Nanobody variants against a bacterial phosphoglycolate phosphatase

A tryptophan on a helix, flanked by an arginine and a glutamate, is the most distinctive residue of this site on bacterial phosphoglycolate phosphatase. The binder was a nanobody (VHH), varied in its three binding loops, CDR1 to CDR3. Every structure and binding outcome here came from computation, not experiment. Residues are numbered sequentially along each chain, not by an antibody scheme.

Target: MKYRAVIFDLDGTLLNTLEDLANCMNDVLDRSGFLPHRVEAYKYFVGDGMENLVRRALPEGKRHDEATVAECLAAMRWEYGNRWKERTRPYEGIPQLLDALVKRGIKIAVLSNKPDEFTRKMVAELLPHWTFDPVFGERPPVPRKPDPSGALEIANHLKIPAGDFLYLGDTNTDMQTAVAAHMQAIGVLWGFRGADELLASGAETLIETPMSLLKLLD

Starting design: EVQLVESGGGLVQPGGSLTLSCAASGSNFSEYRIAWYRQAPGKKRELVAEIIITISKKYMDSVKGRFTISRDNAKNSVYLQMNSLRAEDTAVYYCAAVLISFGGKGEEHWGQGTLVTVSS

In silico complex, binder last:
Amino acid sequence: MKYRAVIFDLDGTLLNTLEDLANCMNDVLDRSGFLPHRVEAYKYFVGDGMENLVRRALPEGKRHDEATVAECLAAMRWEYGNRWKERTRPYEGIPQLLDALVKRGIKIAVLSNKPDEFTRKMVAELLPHWTFDPVFGERPPVPRKPDPSGALEIANHLKIPAGDFLYLGDTNTDMQTAVAAHMQAIGVLWGFRGADELLASGAETLIETPMSLLKLLD
Amino acid sequence: EVQLVESGGGLVQPGGSLTLSCAASGSNFSEYRIAWYRQAPGKKRELVAEIIITISKKYMDSVKGRFTISRDNAKNSVYLQMNSLRAEDTAVYYCAAVLISFGGKGEEHWGQGTLVTVSS
Repeated sequence: MKYRAVIFDLDGTLLNTLEDLANCMNDVLDRSGFLPHRVEAYKYFVGDGMENLVRRALPEGKRHDEATVAECLAAMRWEYGNRWKERTRPYEGIPQLLDALVKRGIKIAVLSNKPDEFTRKMVAELLPHWTFDPVFGERPPVPRKPDPSGALEIANHLKIPAGDFLYLGDTNTDMQTAVAAHMQAIGVLWGFRGADELLASGAETLIETPMSLLKLLD
Repeated sequence: EVQLVESGGGLVQPGGSLTLSCAASGSNFSEYRIAWYRQAPGKKRELVAEIIITISKKYMDSVKGRFTISRDNAKNSVYLQMNSLRAEDTAVYYCAAVLISFGGKGEEHWGQGTLVTVSS
């Protein structure tokens, strides 16, 4: 067996979070006097931290208005903190994949640009039957993805060489992180971004379903 | 820990106006979501208005256009301007604070309430 561990992104990889993020942000926009977006637009706003989600959802003339960004970020933290579980569920096939990985003795971990305490809460509540070691969200001063620091920290924690990792993610940020960390970049097609973007960003393999990952394990 | 004191309640005729104040003491007032709730005798407590920082505001439907929530972080105060008051606005009004966090849940801090009576 060549690979000994898997790092998962959270949003758009383990958990389908799109609708809850979009609904919360659209309500924040409405209360702040700004126009909403279609849910599908949020596929391109998510992945680079909550502040960047807010900036991308704001009108172009407001994206660098730091007072407006700060107010909308605070409102989004409040709204999402109360509503994150309304529609968010694991993607079909994820429970079966996790069972198969654990049975094979493969280590599983989470690396997300979502705030750390919230990342840990969501994994604990929505994926309670599996032990991820570790679960890392955004933890200043550790740089967020696409900087490889968080991924390399996981490798050091598990005492497994980076080359023995599969890195599963659904966005260009994940592929860039995997490449920078010298981990195998696996692009998932059930998440937010499409095949062309994932390949252009360094995906070594694309998979259409969670269980297809097992074909890469000898 | 934040502590909250409401003031400005009283007796007013229908169509009249009142301004409620919520004065906060303690640290980090600007880090709290602040809301006004009310409770009439025999009814459940209901959210009247909330403010996150200064522009993100929400109102219950029956008070939209009549009530305005505002915040002055320099004075550690939140205000509820109540115009065009109606008898059904009669209630004890409470100021409440919850720390703004991604968890969405935290210790709620409540004032003792201020009575508003709308009667001819």

Trial 1, Ser30→Glu + Ser56→Pro in CDR1 and CDR2, ranked worse than the starting design. Neither design could be placed reliably on the target, so the comparison was uncertain and no contacts explained it.

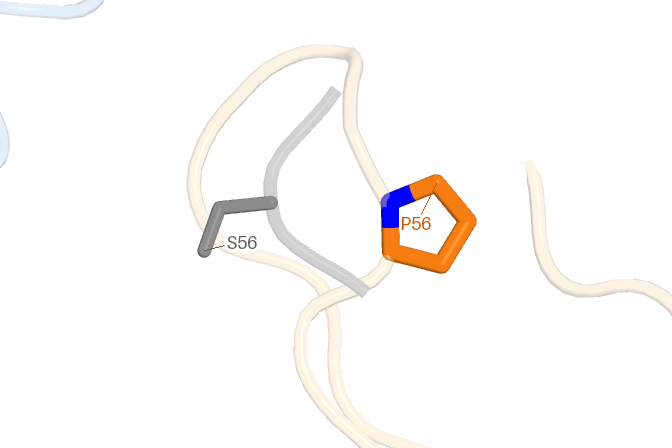
Ser56→Pro in overlay, with the old side chain gray and the new one orange; target residues, blue in these close-ups, are too distant to appear. In every panel, a dashed line is a polar contact in that particular model; the description keeps to bonds found in a majority of the models.

Trial 2, Val98→Asn + Phe102→Trp in CDR3, was predicted to bind far better than the start and became the best design so far. The nanobody now had a defined pose. Its Asn98 lay against target Trp78, while its Trp102 settled among target Met50, Leu73, Met76, Arg77, Tyr80, Pro115 and Phe118. A broad indole ring plausibly suited this mostly hydrophobic pocket, although neither change was tested alone.

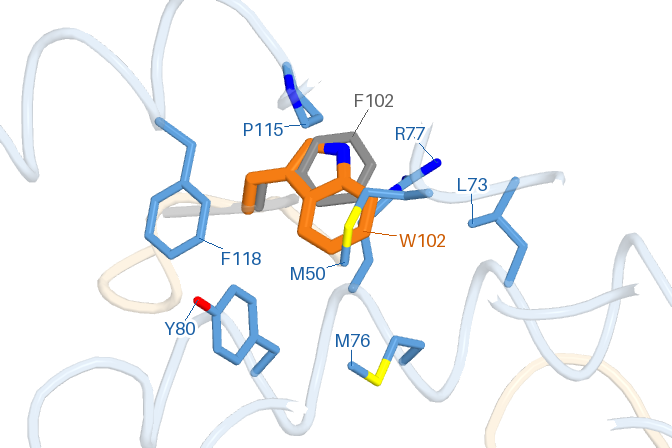
Phe102→Trp with target Met50, Leu73, Met76, Arg77, Tyr80, Pro115 and Phe118.

In trial 3, Glu50→Trp + Ile52→Asp in CDR2 came out far behind in the prediction. Binder Glu50 had formed a salt bridge with target Arg31, and Ile52 had rested on target Ala74, Ala75 and Trp78. The variant had no dependable pose. Losing the charge pair, putting a carboxylate on a nonpolar patch, or both could have been responsible.

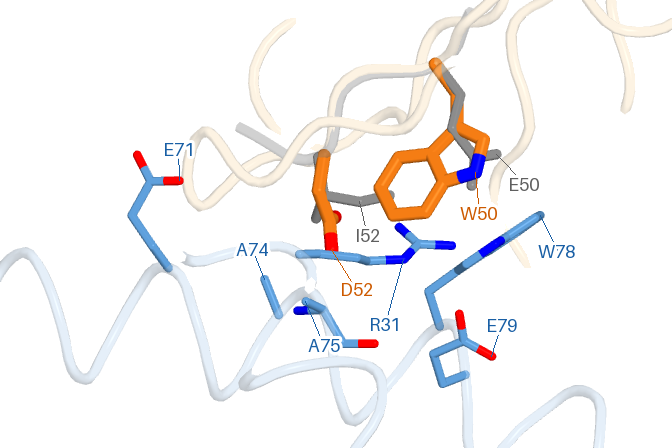
Glu50→Trp + Ile52→Asp in overlay, with target Arg31, Ala74, Ala75 and Trp78.

Trial 4, Ile55→Ala + Lys57→Asp in CDR2, ranked far worse and left the pose uncertain. Binder Ile55 had leaned on target Glu71 and hydrogen-bonded to it through the backbone, while Lys57 had only grazed target Arg31. Alanine offers less packing surface, and an added negative charge may have been unwelcome near the target's acidic residues.

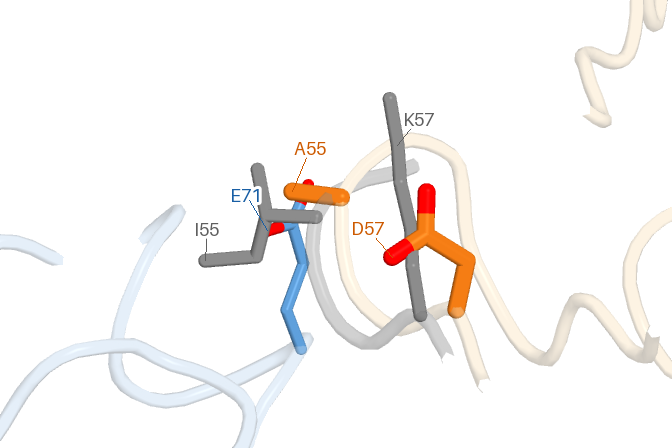
Ile55→Ala + Lys57→Asp with target Glu71.

Glu31→Ala + Trp102→Tyr, in trial 5, was predicted to bind more weakly. Binder position 31, in CDR1, made no lasting contact before or after. Tyr102 touched target Glu117 and Phe118 but gave up the rest of the tryptophan's pocket, which suggested that the smaller ring was the costlier change.

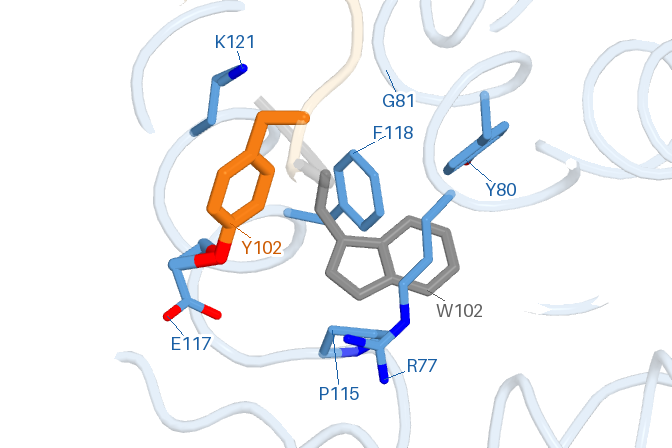
Trp102→Tyr with target Arg77, Tyr80, Pro115, Glu117 and Phe118.

Trial 6, Thr54→Ser in CDR2, ranked about level and was not kept. Serine preserved a side-chain hydrogen bond to target Glu71, though threonine's backbone bond to that residue was lost. The hydroxyl apparently mattered more than the methyl group.

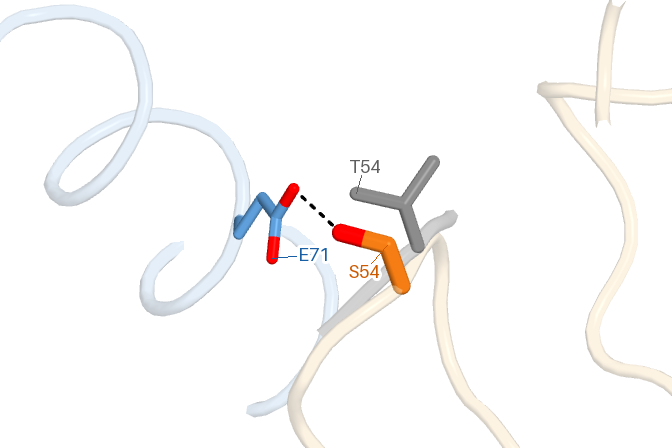
Thr54→Ser with target Glu71.

In trial 7, Glu31→Gln + Trp102→Leu was predicted to be highly damaging. Binder position 31 again stayed off the interface, and Leu102 held none of the pocket contacts. A new backbone hydrogen bond from binder Gly104 to target Asn82 did not make up the difference. Hydrophobic character alone seemed insufficient to occupy the pocket.

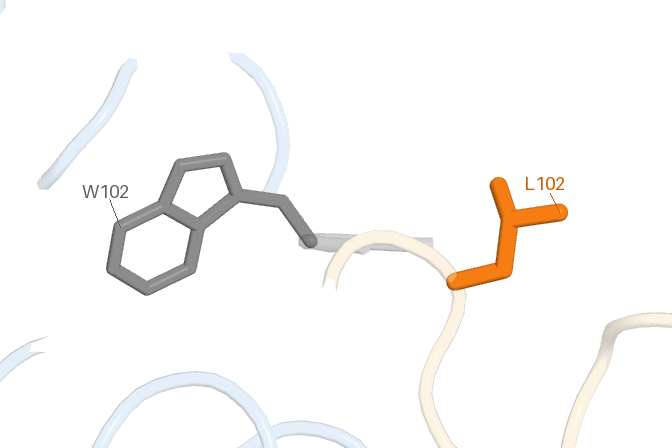
Trp102→Leu in overlay, with no target residue near enough to draw.

Trial 8, Ile53→Leu + Ser56→Arg in CDR2, was predicted to bind far worse. Binder Ile53 had lain against target Glu71 and Ala74, and Ser56 had brushed target Arg31, Ser32, Glu71 and Ala75. No reliable placement remained. A long, positive arginine may have been crowded there or repelled by target Arg31, but the leucine could also have contributed.

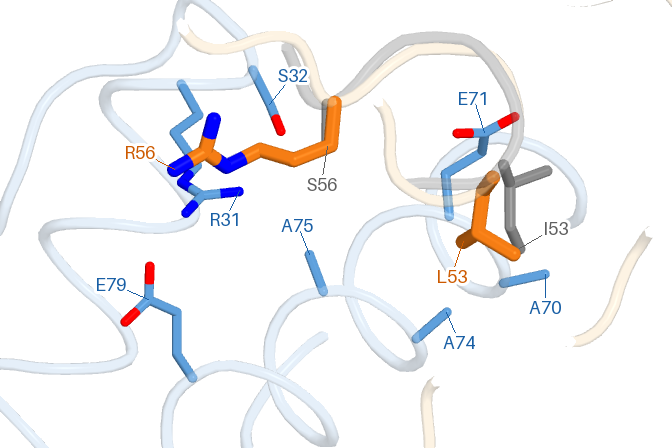
Ile53→Leu + Ser56→Arg in overlay, with target Arg31, Ser32, Glu71, Ala74 and Ala75.

Trial 9, Ile53→Gly, came out ahead in the prediction and was carried forward. Glycine surrendered the packing against target Glu71 and Ala74, keeping only a glancing contact with Glu71. Lost contacts did not explain a gain; extra room or backbone freedom may have let CDR2 sit more comfortably.

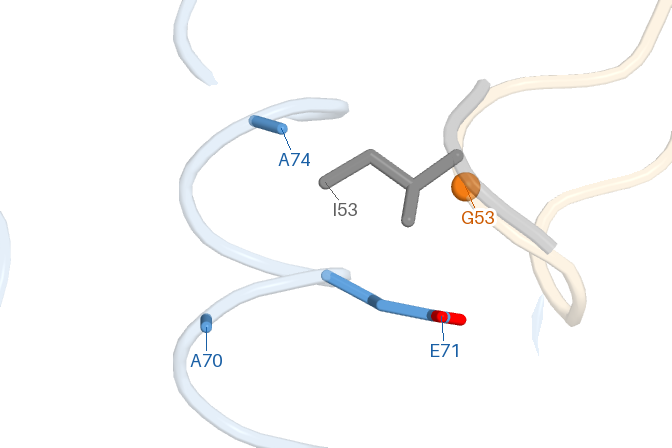
Ile53→Gly with target Ala70, Glu71 and Ala74.

With Arg33→Ser in CDR1, trial 10 ranked far worse than the best design so far. Binder Arg33 had lain against target Trp78, and with serine the pose became uncertain. Arginine's long chain and flat, charged tip can cover an aromatic ring, which serine was probably too short to do. This single change isolated the importance of position 33.

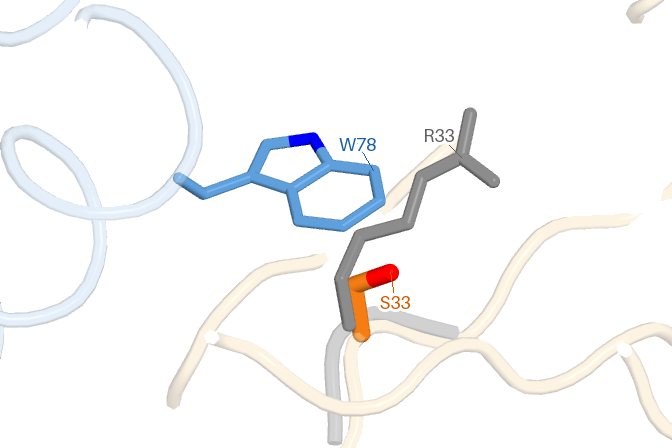
Arg33→Ser with target Trp78.

Trial 11, Ile100→Trp + Lys105→Asn in CDR3, was predicted to bind worse. Binder Ile100 had fitted against target Ala74, Arg77 and Trp78. The tryptophan kept Trp78, reached target Gly81 and formed hydrogen bonds with Arg77 and Gly81, but lost the packing on Ala74 and Arg77. Binder position 105 traded a backbone hydrogen bond to target Asn82 for a hydrogen bond to target Glu117. The new polar contacts apparently did not repay what was lost.

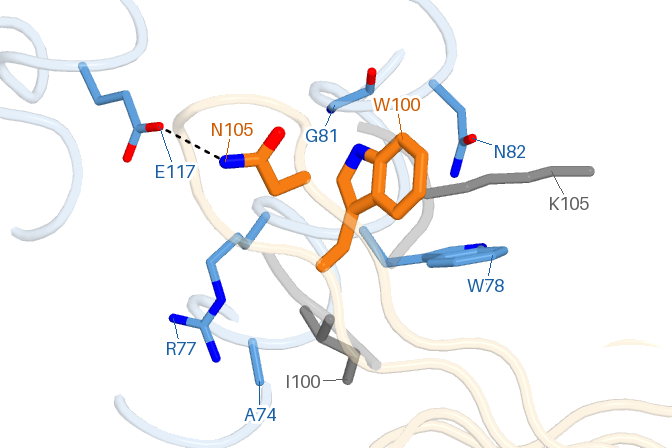
Ile100→Trp + Lys105→Asn with target Ala74, Arg77, Trp78, Gly81, Asn82 and Glu117.

In trial 12, Trp102→Asn + Gly104→Arg in CDR3 was predicted to be tolerated, ranking about the same, and was not adopted. Asn102 left the pocket, binder Ile100 lost target Arg77, and binder Gly103 lost its backbone hydrogen bond to target Lys121. However, where Gly104 had only skimmed the surface, Arg104 pressed against target Trp78 and Asn82 and made a backbone hydrogen bond to the latter. These gains may have offset the vacated pocket.

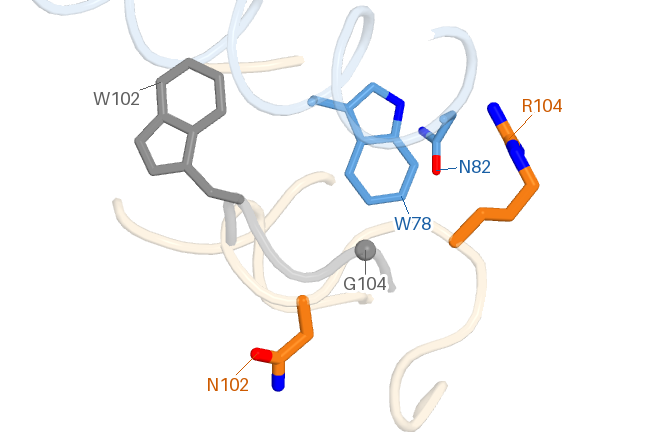
Trp102→Asn + Gly104→Arg in overlay, with target Trp78 and Asn82.

Trial 13, Gly53→Phe, came out behind in the prediction. The ring made fuller contact with target Glu71, but binder Ile55 lost target Ser32, binder Lys57 lost its backbone-to-backbone hydrogen bond with target Arg31, and binder Lys58 came close to that like-charged arginine. Bulk at position 53 seemed to displace its neighbours, consistent with glycine having outranked isoleucine.

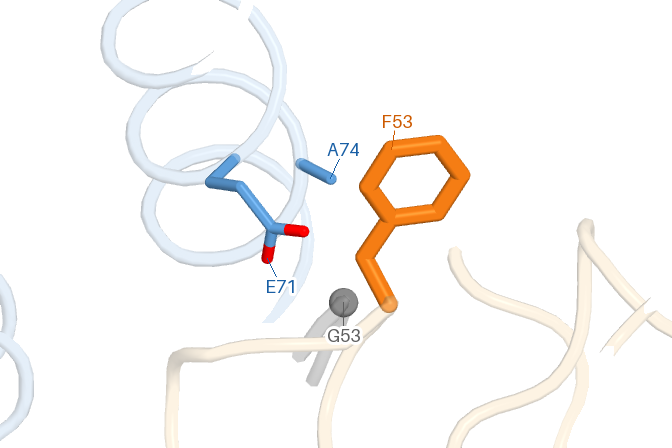
Gly53→Phe with target Glu71 and Ala74.

In trial 14, Arg33→Pro + Ile100→Pro in CDR1 and CDR3 was predicted to bind far more weakly. Both original binder residues had rested on target Trp78, with Ile100 also covering target Ala74 and Arg77, and the variant could not be positioned with confidence. The prolines probably stripped away much of that packing and may also have distorted the loops.

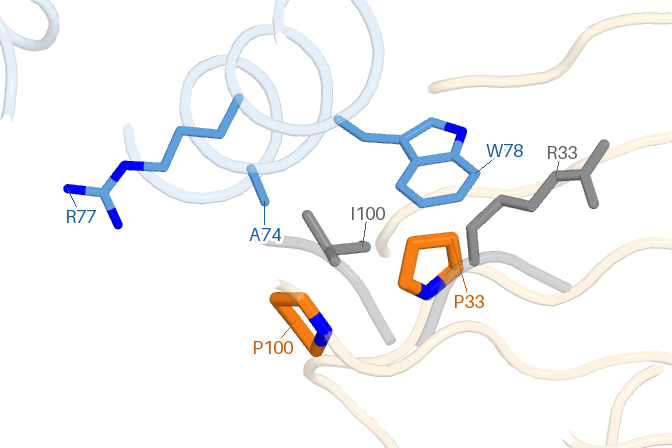
Arg33→Pro + Ile100→Pro with target Ala74, Arg77 and Trp78.

Gly103→Leu + Lys105→Pro in CDR3, trial 15, was predicted to bind more tightly and was kept. Leu103 retained the backbone hydrogen bond to target Lys121 and added packing against target Glu117 and Lys121. Pro105 exchanged the backbone bond to target Asn82 for contact with target Trp78. Added nonpolar contact and a stiffer loop were plausible reasons, though the two changes were not separated.

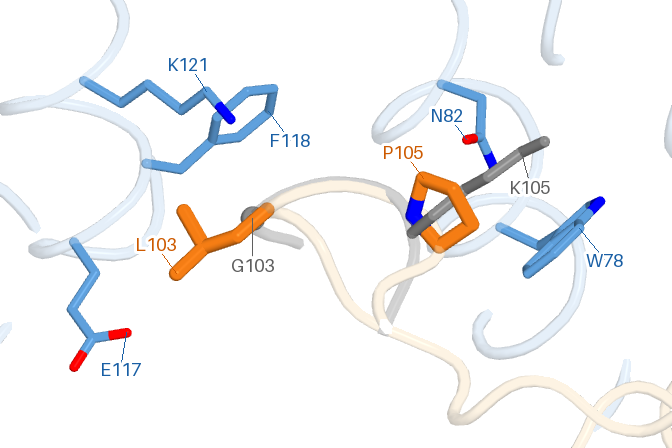
Gly103→Leu + Lys105→Pro with target Trp78, Asn82, Glu117, Phe118 and Lys121.

The best design overall carried Ile53→Gly + Val98→Asn + Phe102→Trp + Gly103→Leu + Lys105→Pro. It ranked far better than the start, and its interface was predicted with confidence.

Final design: EVQLVESGGGLVQPGGSLTLSCAASGSNFSEYRIAWYRQAPGKKRELVAEIIGTISKKYMDSVKGRFTISRDNAKNSVYLQMNSLRAEDTAVYYCAANLISWLGPGEEHWGQGTLVTVSS

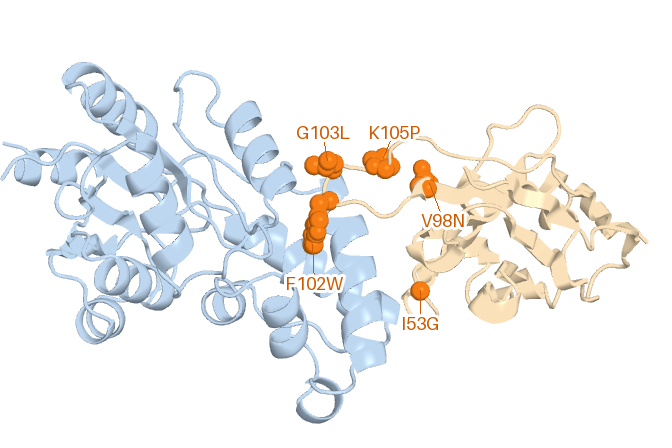
The final complex, with the target pale blue, the binder pale orange and side chains that differ from the start as orange spheres.

The predictions favored a binder that surrounded target Trp78, using Arg33, Ile52, Asn98, Ile100 and Pro105, with the clearest evidence for the long arginine at 33. They favored tryptophan at binder position 102 for the pocket lined by target Met76, Tyr80 and Phe118, with Leu103 alongside on target Glu117 and Lys121. Variants with smaller residues at 102 fell behind, except when Asn102 came with Arg104. In CDR2, the preferred pattern was an acid at 50 for target Arg31, glycine at 53, and a hydroxyl at 54 and isoleucine at 55 for target Glu71. Binder Ser56 and the Lys57 backbone added hydrogen bonds to target Arg31.

The predictions argued against serine at binder position 33 and bulk at 53. On the weaker evidence of paired changes, they also disfavored aspartate at 52 or 57, tryptophan at 50 or 100, arginine at 56, and proline at 33 or 100.